Mutating a minibinder against an organic solvent tolerance-like protein

The target was an organic solvent tolerance-like N-terminal domain-containing protein from Flammeovirga, possibly a single domain of it.

Target sequence: MKFIHLQLSFALLLFIQFNTSAQEFDIEISKPTVINADNYLGDAARIPGDMIVKKEMPLSFEGEDQDKYTVVEKDLILEEGSILVLNENTKLIIEGELIIQGENVILDIAPGAHFSIQGDISGNGKAYTVESPVIYTNGNTSNNIHNAEYIVSYSR

Starting binder sequence: LTQEEQLVKALVRKYAFRMKTLAGRISRLRQKIAALRRAGGGEEGERLIRKHQARIAELQERYREARAAYEELKRIDAANEARRQ

All structures and binding effects here were computed, and confirming them would take experiments.

When it came to p.Leu7Tyr, predicted binding to the target got worse. Leu7, in the binder's first helix, had rested against target Tyr128, whereas the mutant could not be placed on the target with confidence. Tyrosine is larger, stiffer and more polar than leucine, so it may have fitted poorly against that ring. The starting design remained the parent sequence.

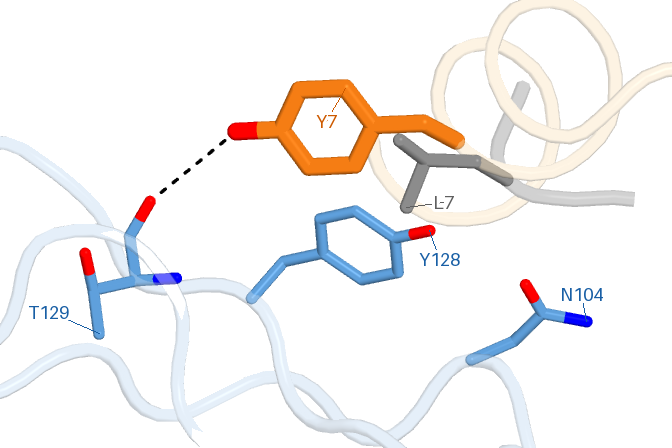
The p.Leu7Tyr site with target Asn104, Tyr128 and Thr129, showing the old side chain in gray, the new one in orange and target residues in blue. Each close-up shows one of several predicted models, with close polar atoms joined by dashes; the description keeps to bonds found in a majority of the models.

With p.Phe17His, predicted binding came out far weaker than for the parent sequence. Phe17, also in the first helix, had lain across target Pro32, Val34, Pro58 and Ser60, a mostly nonpolar patch. The histidine mutant had no dependable binding pose and was dropped. Histidine keeps a ring, but a smaller one whose nitrogens need hydrogen-bond partners, which this patch probably supplied poorly.

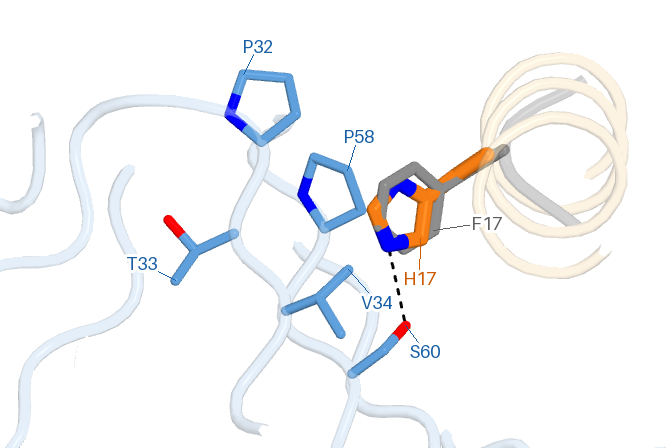
The p.Phe17His site with target Pro32, Thr33, Val34, Pro58 and Ser60.

The p.Val12Ile mutant was predicted to bind about as well as the parent sequence. Neither side chain made lasting contact with the target from this spot in the first helix, so the extra carbon presumably had nothing to add. Val12 stayed.

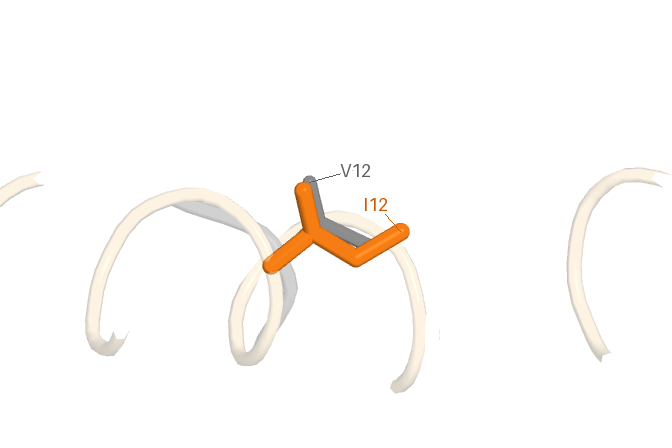
The p.Val12Ile site, with no target residue near enough to be drawn.

As for p.Phe17Gly, modelled binding got much worse, and the mutation was discarded. Glycine removed the ring that had covered target Pro32, Val34, Pro58 and Ser60, and no reliable pose emerged. It also tends to destabilize helices. Together with the histidine result, this suggested that the patch needed a large hydrophobic side chain.

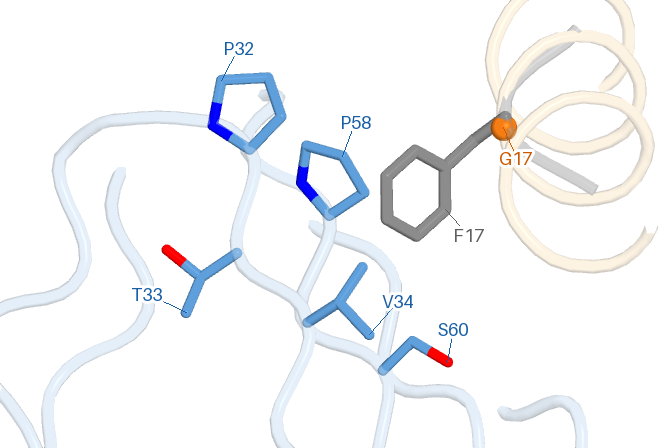
The p.Phe17Gly mutant laid onto the parent's pose, with target Pro32, Thr33, Val34, Pro58 and Ser60.

With p.Arg13Tyr, computed binding came out weaker than for the parent sequence. Arg13 had reached from the first helix to lie against target Glu56 and donate a hydrogen bond to the backbone of target Gly81. The mutant's placement was uncertain, but a neutral, rigid tyrosine seemed unlikely to replace a flexible, positive side chain beside an acidic residue. Arginine was retained.

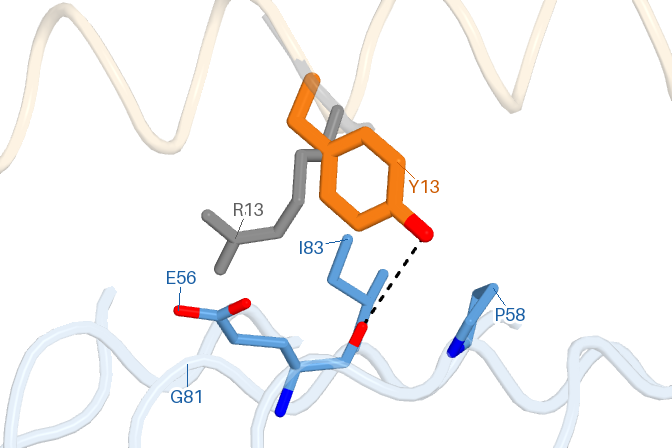
The p.Arg13Tyr site with target Glu56, Pro58, Gly81 and Ile83.

The p.Leu7Gly mutation made the binder bind far worse in the prediction and was set aside. No side chain remained to meet target Tyr128, and the complex could not be modelled confidently. Lost packing and a looser helix were both plausible causes. Since tyrosine had also fallen short, a medium-sized aliphatic residue appeared to suit this position.

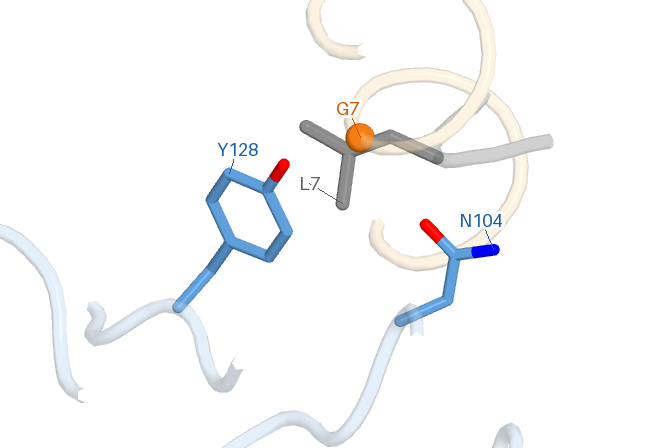
The p.Leu7Gly site with target Asn104 and Tyr128.

When it came to p.Lys51Glu, predicted binding stayed about where it was. Neither residue held a steady target contact from this position in the second helix, which may explain why the charge reversal was tolerated. Binder Gln3 gained a hydrogen bond to target Glu103 without evident benefit, and the parent sequence was unchanged.

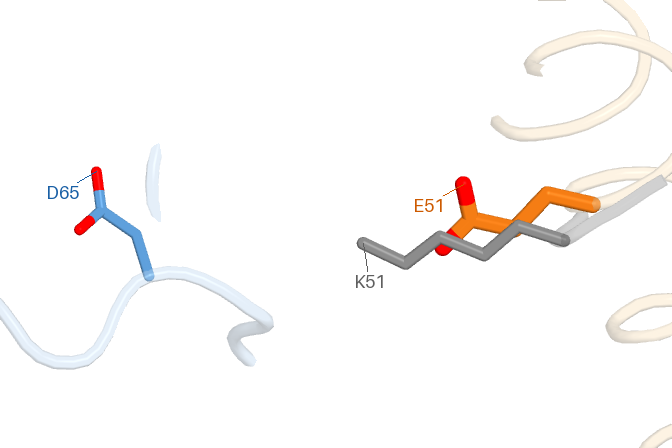
The p.Lys51Glu site with target Asp65.

With p.Gln6Ile, modelled binding came out much weaker than for the parent sequence. Gln6, near the start of the first helix, had hydrogen-bonded to target Asn104. Isoleucine's branched, nonpolar side chain cannot form that bond and may have crowded the polar loop. The mutant lacked a trustworthy pose and was not kept.

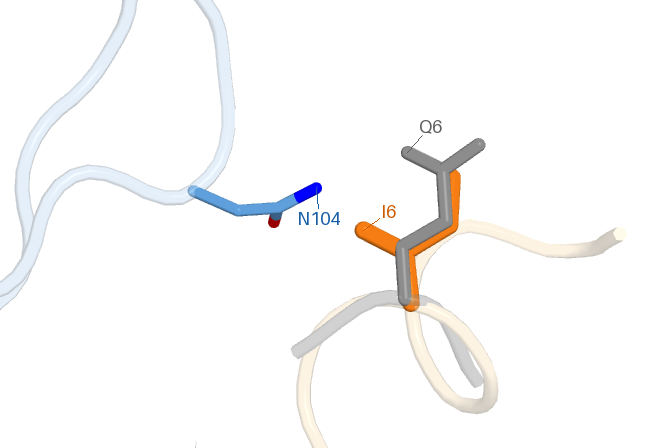
The p.Gln6Ile mutant laid onto the parent's pose, with target Asn104.

The p.Arg55Asn mutation was predicted to make the binder bind far better, and this mutant became the parent sequence. In the second helix, Arg55 had formed a salt bridge with target Glu88, while Asn55 only grazed target Asp65. Elsewhere, binder Leu7 and Leu73 gained packing against target Ile151 and Val152, respectively, and binder Arg18 gained a hydrogen bond to target Asn87. Binder Arg25 and Arg62 had also paired with Glu88 from the outset, so Arg55 may have been surplus. Removing it perhaps eased the crowding of positive charges and let the helices settle differently.

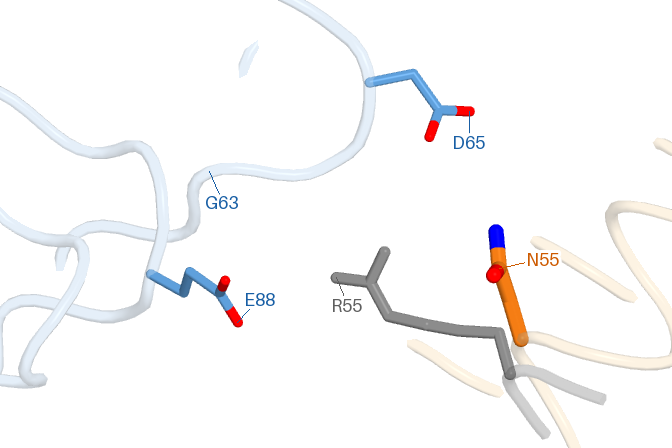
The p.Arg55Asn site with target Gly63, Asp65 and Glu88.

As for p.Lys32Arg, computed binding got far worse, so Lys32 stayed. This first-helix lysine had had no stable target contact, and arginine added a salt bridge to target Glu64. However, the newly acquired contacts of binder Leu7, Arg18 and Leu73 all vanished. The bridge may have drawn the binder into a less favorable position, a reminder to inspect the whole interface after even a conservative mutation.

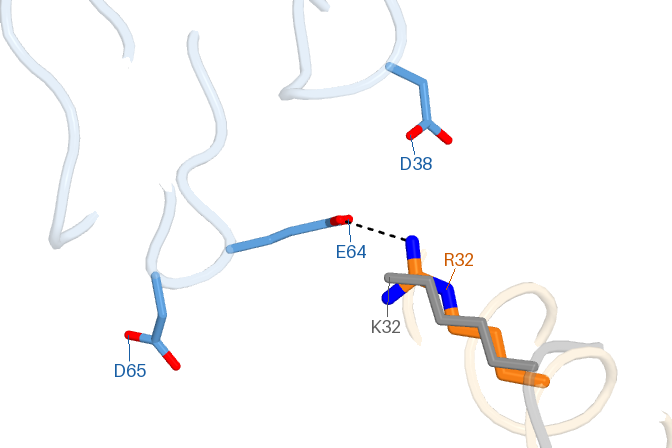
The p.Lys32Arg site with target Asp38, Glu64 and Asp65.

With p.Gln6Ser, predicted binding came out stronger than for the parent sequence, and the mutation joined p.Arg55Asn in the new parent. Serine only brushed target Asn104, where glutamine had made a hydrogen bond, but binder Arg13 gained a salt bridge to target Glu56. The original bond was therefore dispensable, and its loss probably did not by itself explain the earlier isoleucine result. A small polar residue may simply have fitted more comfortably beside this loop.

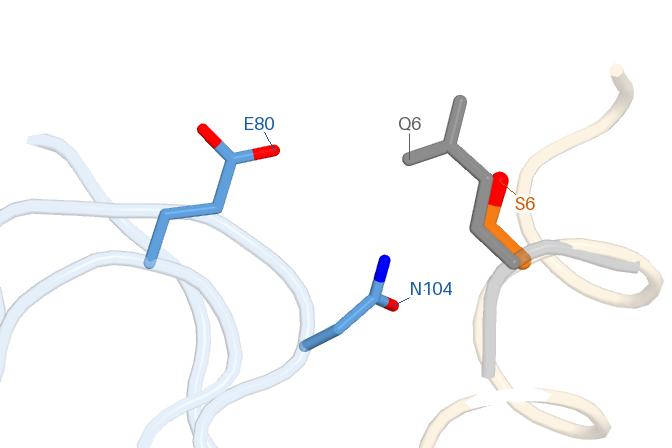
The p.Gln6Ser site with target Glu80 and Asn104.

The p.Glu65Gln mutation made the binder bind worse in the model and was rejected. From the second helix, Glu65 had lightly touched target Tyr154 and Ser155. Neutral glutamine kept no steady contact, and binder Leu7 lost its packing on target Ile151. Such faint local contacts did not clearly account for the decline.

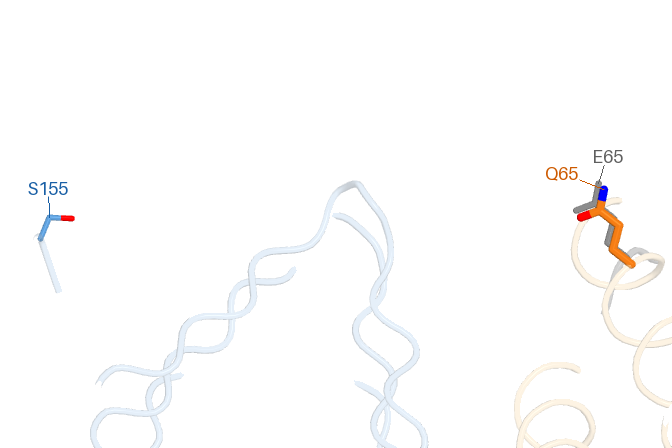
The p.Glu65Gln site with target Ser155.

When it came to p.Leu73Gly, predicted binding got much worse, and leucine was kept. Leu73, in the second helix, had made only glancing contact with target Ile151 in the parent sequence. Glycine lost this, and binder Leu7 also came away from Ile151. The size of the effect suggested a structural role, with leucine stabilizing its helix or the packing between the helices.

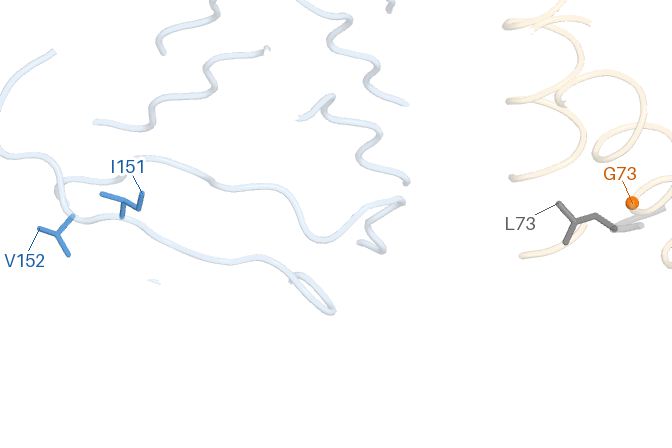
The p.Leu73Gly site with target Ile151 and Val152.

With p.Lys14Tyr, computed binding came out stronger than for the parent sequence, and the mutation was carried forward. Lys14, in the first helix, had packed against target Ile83, Ile106 and Asp108 and formed a salt bridge with the aspartate. Tyrosine kept that packing, added target Val130 and hydrogen-bonded to Asp108. Its ring probably covered the hydrophobic strand surface better while its hydroxyl satisfied the acid.

Other contacts shifted too. Binder Ser6 and Arg25 gained hydrogen bonds to target Asn104 and Asn87, respectively, and binder Lys32 gained a salt bridge to target Glu64, so that pairing was not harmful in itself. Binder Leu7, Ala10 and Arg28 lost their respective contacts with target Ile151, Ile106 and Glu62.

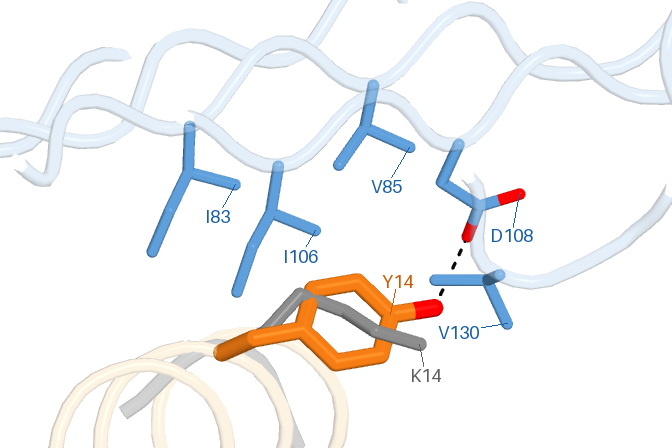
The p.Lys14Tyr site with target Ile83, Val85, Ile106, Asp108 and Val130.

The p.Tyr14His mutant was predicted to bind much as the parent sequence did, so tyrosine stayed. Histidine likewise packed against target Ile83, Ile106, Asp108 and Val130 and hydrogen-bonded to Asp108. Binder Leu7, Ala10 and Phe17 picked up packing on target Ile151, Ile106 and Val85, respectively, while binder Arg13 lost its salt bridge to target Glu56. Either ring seemed adequate here, probably because both combine a flat face with a hydrogen-bond donor.

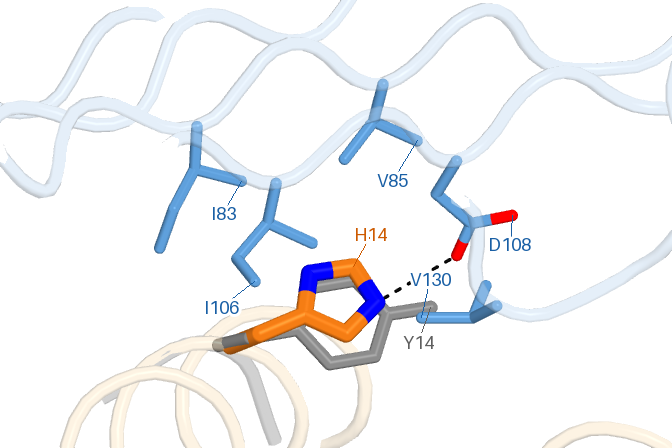
The p.Tyr14His site with target Ile83, Val85, Ile106, Asp108 and Val130.

The best design overall carried p.Gln6Ser + p.Lys14Tyr + p.Arg55Asn. It was predicted to bind far better than the starting design, with a confidently modelled interface.

Final binder sequence: LTQEESLVKALVRYYAFRMKTLAGRISRLRQKIAALRRAGGGEEGERLIRKHQANIAELQERYREARAAYEELKRIDAANEARRQ

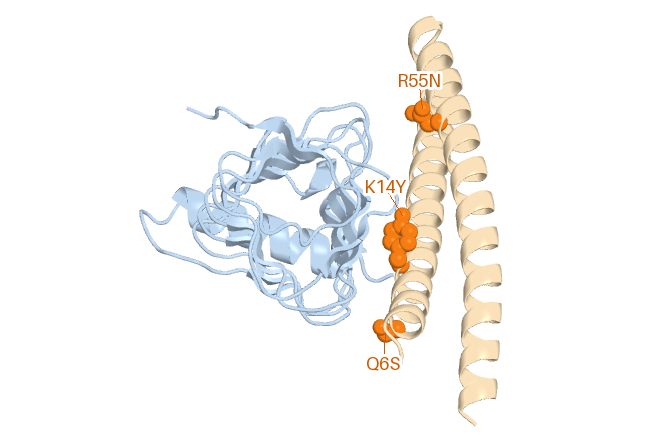
The final complex, with the target in pale blue, the binder in pale orange and side chains that differ from the start as orange spheres.

Against this target, the predictions favored an interface carried mainly by the binder's first helix. They favored phenylalanine at 17 over target Val34, Pro58 and Ser60, leucine at 7 against target Tyr128, and a hydrogen-bonding ring at 14 spanning target Ile83, Ile106, Val130 and Asp108. The untested binder Leu11 also packed on target Ile106. Around this core, they preferred a small polar residue at 6 beside target Asn104 and arginine at 13 for target Glu56 and Gly81.

Binder Arg18, Arg25, Arg28, Lys32, Lys51 and Arg62 paired with acidic target residues in the final model, yet more salt bridges did not reliably mean stronger predicted binding: asparagine outperformed arginine at 55, and lysine outperformed arginine at 32. The predictions also argued against glycine at 7, 17 or 73, histidine at 17, tyrosine at 7 or 13, isoleucine at 6 and glutamine in place of Glu65.